A minibinder against a mycobacterial DUF222 protein

The target was a DUF222 domain-containing protein from Mycobacteriaceae.

Target sequence: MSTTARRPEPIGIDDDFELLEEQIAALKELARLDDVPEGRAYDFGIRWGAALAGRFRRLVHYSCLGVLDEPAERRFQSLCGDLRSVSELIERFDLARPRFTDTPSHPTLR

Starting binder: PLNVEIEFGPRQQALKEALQETVAILRAEAGEDESDDEFFERLYELFDPVVIRLRRRYRRRRQ

Co-folded model of the target and the binder:
């Protein structure tokens, strides 16, 4: 139940962006290595999945509510582009995958 | 508006289950009055590696 008239203020988004951007860079670095120990790949996958399930979902939530300012929304769209650009790496390392639907939100029932 | 779902692959199912269990425990502690939006705002930082490491300790292999 919402109370009076206040939109949520974004919190923690600078940290969210920084961590997610670091994870994407780390994924690209892993892909450059010839021989990645299985334990290291496993640990990375845990951190990647948690970052997507938590911090990335928070950014998506704020973007859907329209509460990101223009620079933050632009950074968010760039992040989404970066995530799409590494789709092959996500599959190669069996990572949690963001599924993007660019269709505007609408009811599926008529 | 952008819709995004997070898919976990076959090798990540234990992680998915640990995250879902963590969310369920924390949701039960929050009570009925908290909206999903308020809950997720409070929760998202708790999915940090610290939370994951705690879950790994609880799921140590015993076989």
């Amino acid at each position: 139940m919402s109370t009076t008239a206040r939109r949520p203020e974004p919190i923690g988004i600078d940290d969210d962006f920084e961590l997610l951007e670091e994870q994407i860079a780390a994924l690209k670095e892993l892909a450059r290595l010839d021989d990645v120990p299985e334990g290291r790949a496993y640990d990375f996958g845990i951190r990647w999945g948690a970052a997507l399930a938590g911090r990335f979902r928070r950014l998506v939530h704020y973007s859907c509510l329209g509460v990101l300012d223009e620079p933050a929304e632009r950074r968010f769209q760039s992040l989404c582009g970066d995530l799409r650009s590494v789709s092959e790496l996500i599959e190669r390392f069996d990572l949690a995958r963001p599924r993007f639907t660019d269709t505007p939100s609408h009811p599926t029932l008529r | 508006p952008l819709n995004v779902e997070i898919e976990f692959g076959p090798r990540q199912q234990a992680l998915k289950e640990a995250l879902q269990e963590t969310v369920a425990i924390l949701r039960a502690e929050a009570g009925e009055d908290e909206s999903d939006d308020e809950f997720f705002e409070r929760l998202y930082e708790l999915f940090d590696p610290v939370v994951i490491r705690l879950r790994r300790r609880y799921r140590r292999r015993r076989q």

All structures and changes in binding reported here were predicted, not measured.

The first mutant was N3P+Y44N+L54A. Binder loop residue N3 made a backbone hydrogen bond with target T101; in helix 2, Y44 grazed target R55 and R58, and L54 had no steady partner. Predicted affinity was about maintained, and the starting design remained the incumbent. P3 kept the bond and added target V60 and C64, while N44 met target G54; gains and losses may have cancelled.

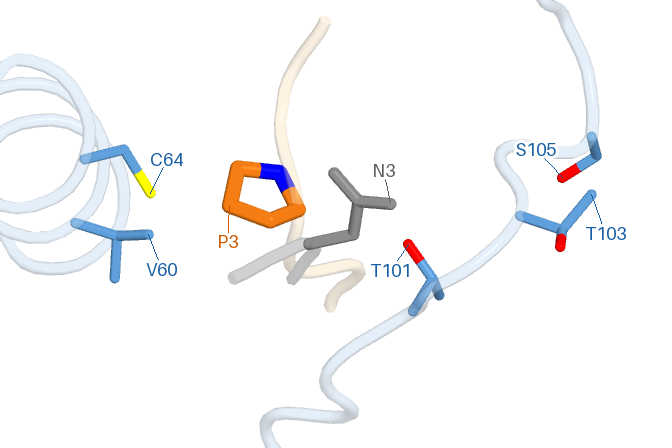
N3P (old side chain gray, new orange) with target V60, C64 and T101 (blue). Only one of the repeated predictions is pictured each time, with dashes for its possible hydrogen bonds; the description keeps to bonds found in a majority of the models.

In L2V+R11Y+D48S, loop residues L2 and R11 had touched target F76 and F100, and target D94, respectively; D48 in helix 2 had no regular contact. The swaps weakened the predicted interaction. The mutant could not be placed confidently, leaving the cause open.

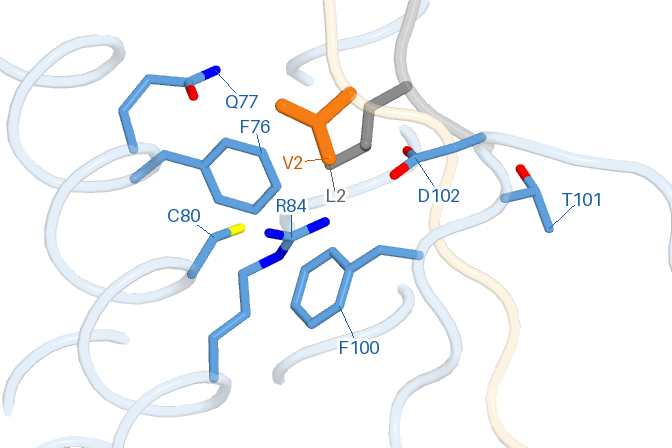
L2V with target F76 and F100.

I6F enlarged a strand residue that lay against target L52, R57 and P98. The complex was predicted to bind less tightly than the incumbent's. No reliable pose emerged to explain why.

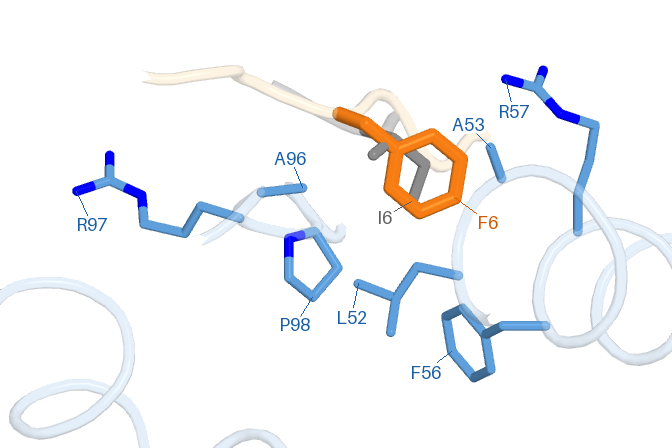
I6F with target L52, F56, R57 and P98.

Y44F removed the hydroxyl from the ring grazing target R55 and R58. It made the predicted interaction stronger and became the incumbent. F44 settled against target G54, R55 and R58, suggesting that a plain ring fits better over the glycine and the arginines' hydrocarbon stems.

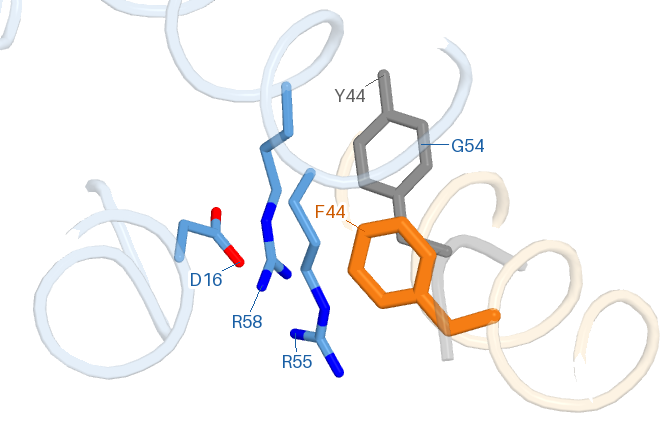
Y44F with target G54, R55 and R58, the old binder laid onto the new pose.

N3Y+Q12Y+F47Y replaced N3, bonded to target T101 and S105; loop residue Q12, skimming target G45, I46 and D94; and F47 in helix 2, against target A50. The mutant was likely a tighter binder and was carried forward. Y3 reached target P104, and Y47 met target A53. Y12 covered target Y42, G45, I46 and D94 and hydrogen-bonded to the backbone of target A41. That broad contact plausibly helped, though no swap was isolated.

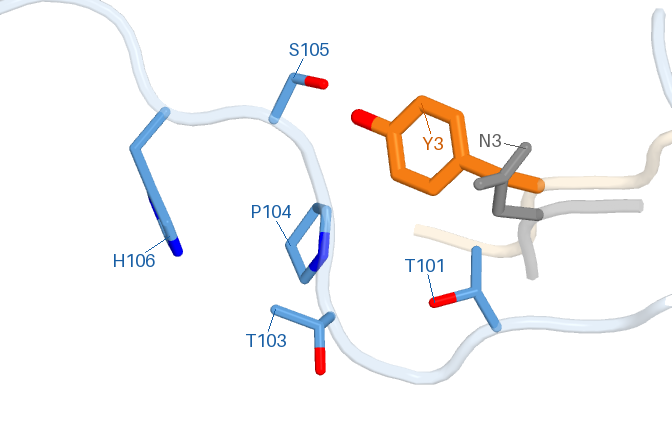
N3Y with target T101, P104 and S105.

Y3P+R11P+L54A altered residues touching target T101 and P104, D94, and I46, respectively. Predicted affinity worsened. P3 kept its backbone bond, but P11, lacking an amide hydrogen, lost the bond to target D94, and A54 fell short of target I46. Either loss may have mattered.

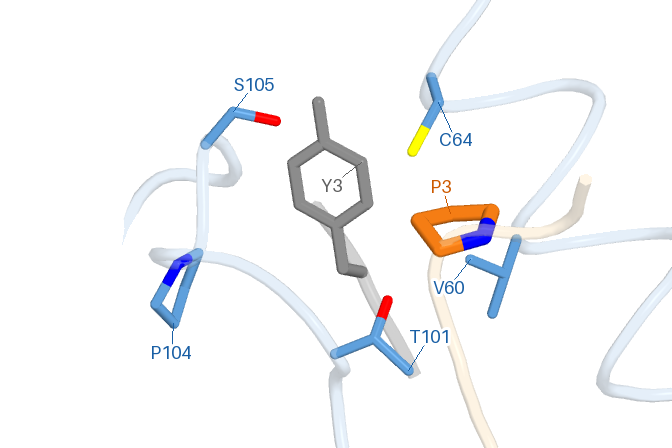
Y3P with target V60, C64 and T101.

V4I+E5M+E7M changed the strand. V4 rested on target V60, P98 and F100; E5 and E7 paired through their backbones with target R99 and R97, and E7 formed salt bridges to both. The swaps greatly weakened the predicted interaction, with no dependable pose. Losing acids beside those arginines was one possible cause.

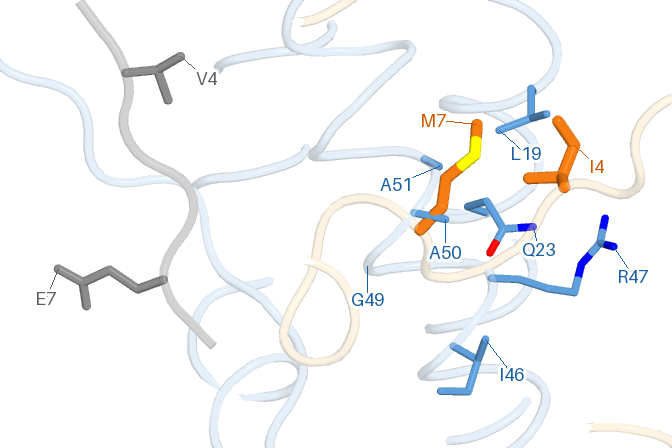
V4I and E7M laid onto the earlier design's pose, with target residues including I46, G49 and A50.

I6F+K16G+R62H revisited I6, still against target L52, R57 and P98, alongside two helical residues without steady contacts. This complex was predicted to bind more tightly, and the mutant became the incumbent. F6 added target A53 and F56, apparently filling a hydrophobic pocket, while G16 and H62 stayed clear. Since I6F alone had lost earlier, any benefit seemed to depend on the surrounding sequence.

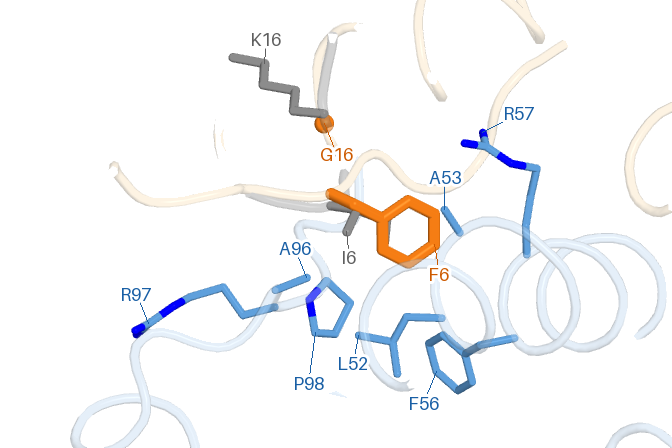
I6F and K16G with target L52, A53, F56, R57 and P98.

In P10R+D36Q+R55Y, loop residue P10 had brushed target D94. In helix 2, D36 had hydrogen-bonded to target H61, and R55 had touched target I46 and formed a salt bridge with target D43. The predicted interaction became much weaker. R10 gained a backbone bond to target D94, but Q36 lost its hydrogen bond and Y55 disengaged, so those polar pairings probably mattered.

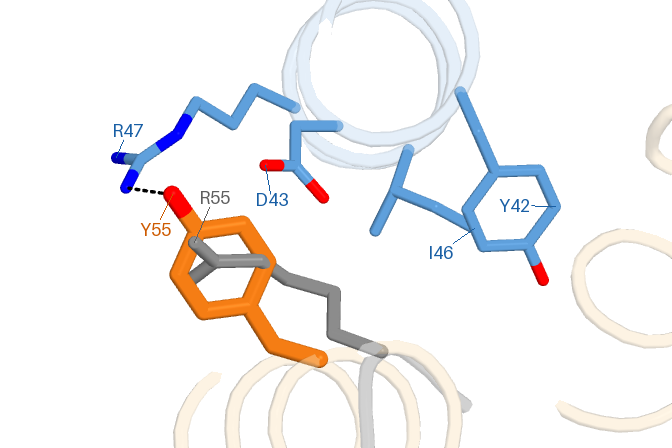
R55Y with target D43, I46 and R47.

F6P+E7Y+F40Y changed the pocket ring, the acid bridging to target R99, and a helix 2 ring against target R57, R58 and H61. The mutant was likely a far looser binder. Y40 kept its partners, but P6 retained only target L52 and A53, the bridge vanished, and binder V4 left target V60 and P98. Proline probably distorted the strand.

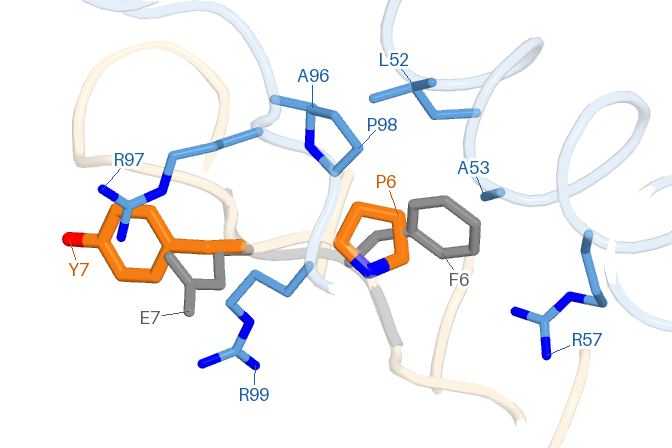
F6P and E7Y with target L52, A53, R97 and R99.

In Y3P+V23L+Y58W, Y3 had touched target H61, C64 and T101; V23 in helix 1 had scarcely reached target R57; and Y58 in helix 2 had lain on target G39 and Y42. Predicted affinity improved greatly, giving a new incumbent. P3 kept the backbone bonds, L23 packed against target R57, and W58 extended to target E38. Given proline's mixed history at position 3, the larger side chains were the likelier contributors.

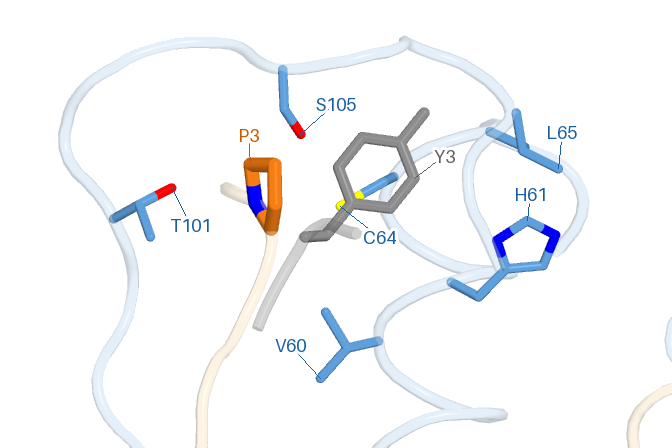
Y3P with target H61, C64 and T101.

E5F+R27F+E34H replaced E5, against target R99 and T101; R27 in helix 1, touching target L109 and bonded to the backbone of target R110; and loop residue E34, also bonded to R110. The swaps weakened the predicted interaction. F5 preserved strand pairing, but F27 and H34 detached, perhaps freeing the target's tail.

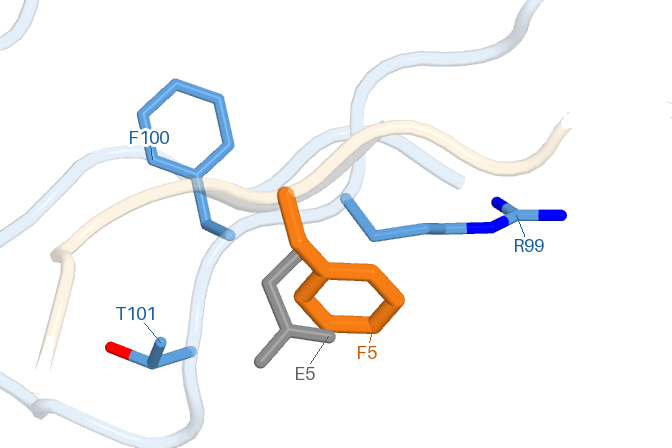
E5F with target R99 and T101.

E5N+R27E+L54A again changed E5 and R27, along with L54 on target I46. The complex was predicted to bind far less tightly. N5 kept strand pairing, but A54 only grazed the target, and E27 made no lasting contact despite removing a like charge near target R57. Releasing the tail may again have been costly.

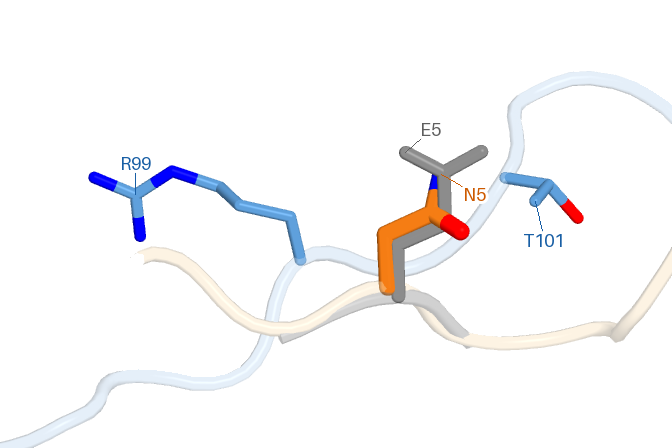
E5N with target R99 and T101.

P3N+D37L+W58K replaced P3, bonded to target T101; D37 in helix 2, touching target I11 and bridging to target R58; and W58, spanning target E38, G39 and Y42. The predicted interaction became weaker. N3 still paired with target T101, but L37 lost the bridge and K58 kept only target Y42, probably surrendering useful charge pairing and surface.

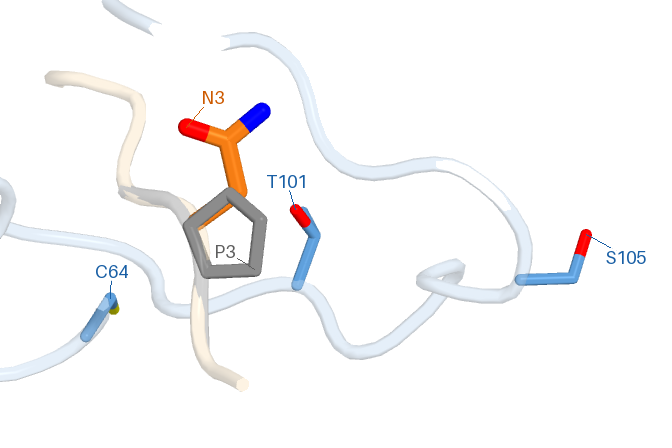
P3N with target C64, T101 and S105.

E7K+F44L+V51A reversed the charge facing target R99 and shrank helix 2 residues lying on target G54, R55 and R58 (F44) and target I46 (V51). The mutant was likely a much looser binder. Its placement was uncertain, so repulsion and lost packing remained conjectures.

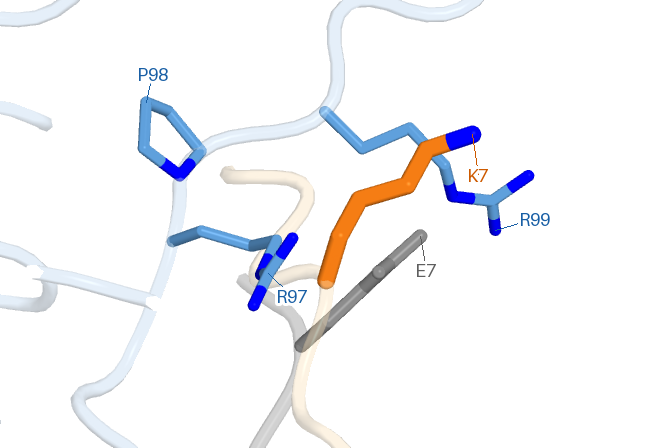
E7K laid onto the earlier design's pose, with target R97 and R99.

L15M changed a helix 1 residue against target I46 and G49. Predicted affinity worsened sharply. M15 kept both and added target A50, while binder L19 lost that alanine and R27 lost its bond to the tail. The longer chain may have shifted the helix, though the contacts hardly explained so large a drop.

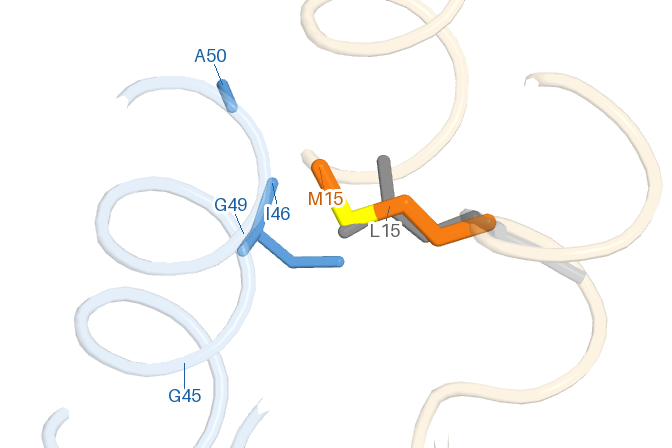
L15M with target I46, G49 and A50.

In L23I+F39M+L43E, L23 had rested on target R57; in helix 2, F39 had touched target R110, and L43 had skirted target A53 and R57. The swaps greatly weakened the predicted interaction. E43 gained a salt bridge to target R57, but I23 withdrew, M39 lost contact, and the tail bonds from binder R27 and E34 disappeared. The bridge apparently could not repay those losses.

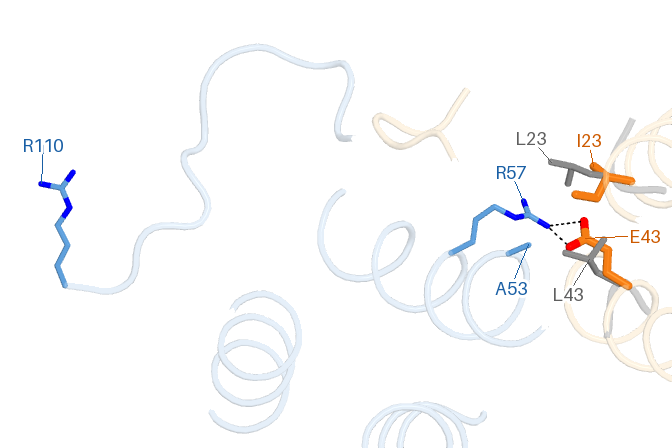
L43E and L23I with target A53, R57 and R110.

The best design was therefore the Y3P+V23L+Y58W mutant, which also carried I6F, Q12Y, K16G, Y44F, F47Y and R62H. It had a confidently modelled interface and was predicted to bind far better than the start.

Final binder: PLPVEFEFGPRYQALGEALQETLAILRAEAGEDESDDEFFERLFELYDPVVIRLRRRWRRRHQ

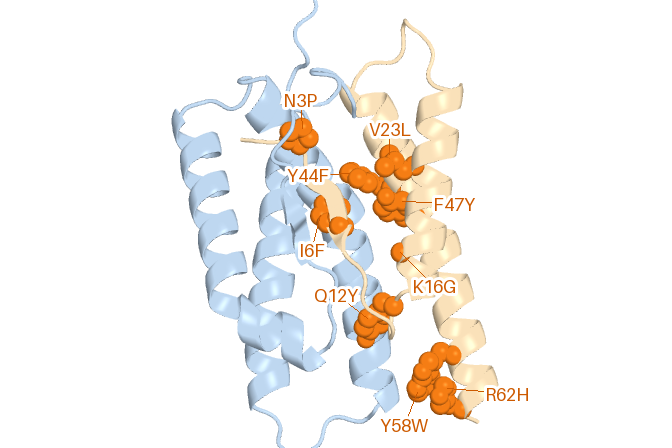
The final complex, target pale blue and binder pale orange, with side chains changed from the start as orange spheres.

The predictions favored a binder that paired its backbone with target R97, R99 and T101, with valine at position 4, an acid at 7 and, in the later designs, phenylalanine at 6. Along the target's helix from E38 to R58, they favored rings at binder positions 12, 44, 47 and 58, and leucines at 15, 23 and 54. Polar support came from binder D36 at target H61, D37 at target R58 and R55 at target D43, while binder R27, E34 and F39 held the tail at target R110.

The clearest preferences, each tested alone, were phenylalanine over tyrosine at binder position 44 and leucine over methionine at 15. Grouped swaps argued more tentatively against proline at 6 or 11, removing the acid at 7, shrinking the side chains on target I46, and releasing the target's tail.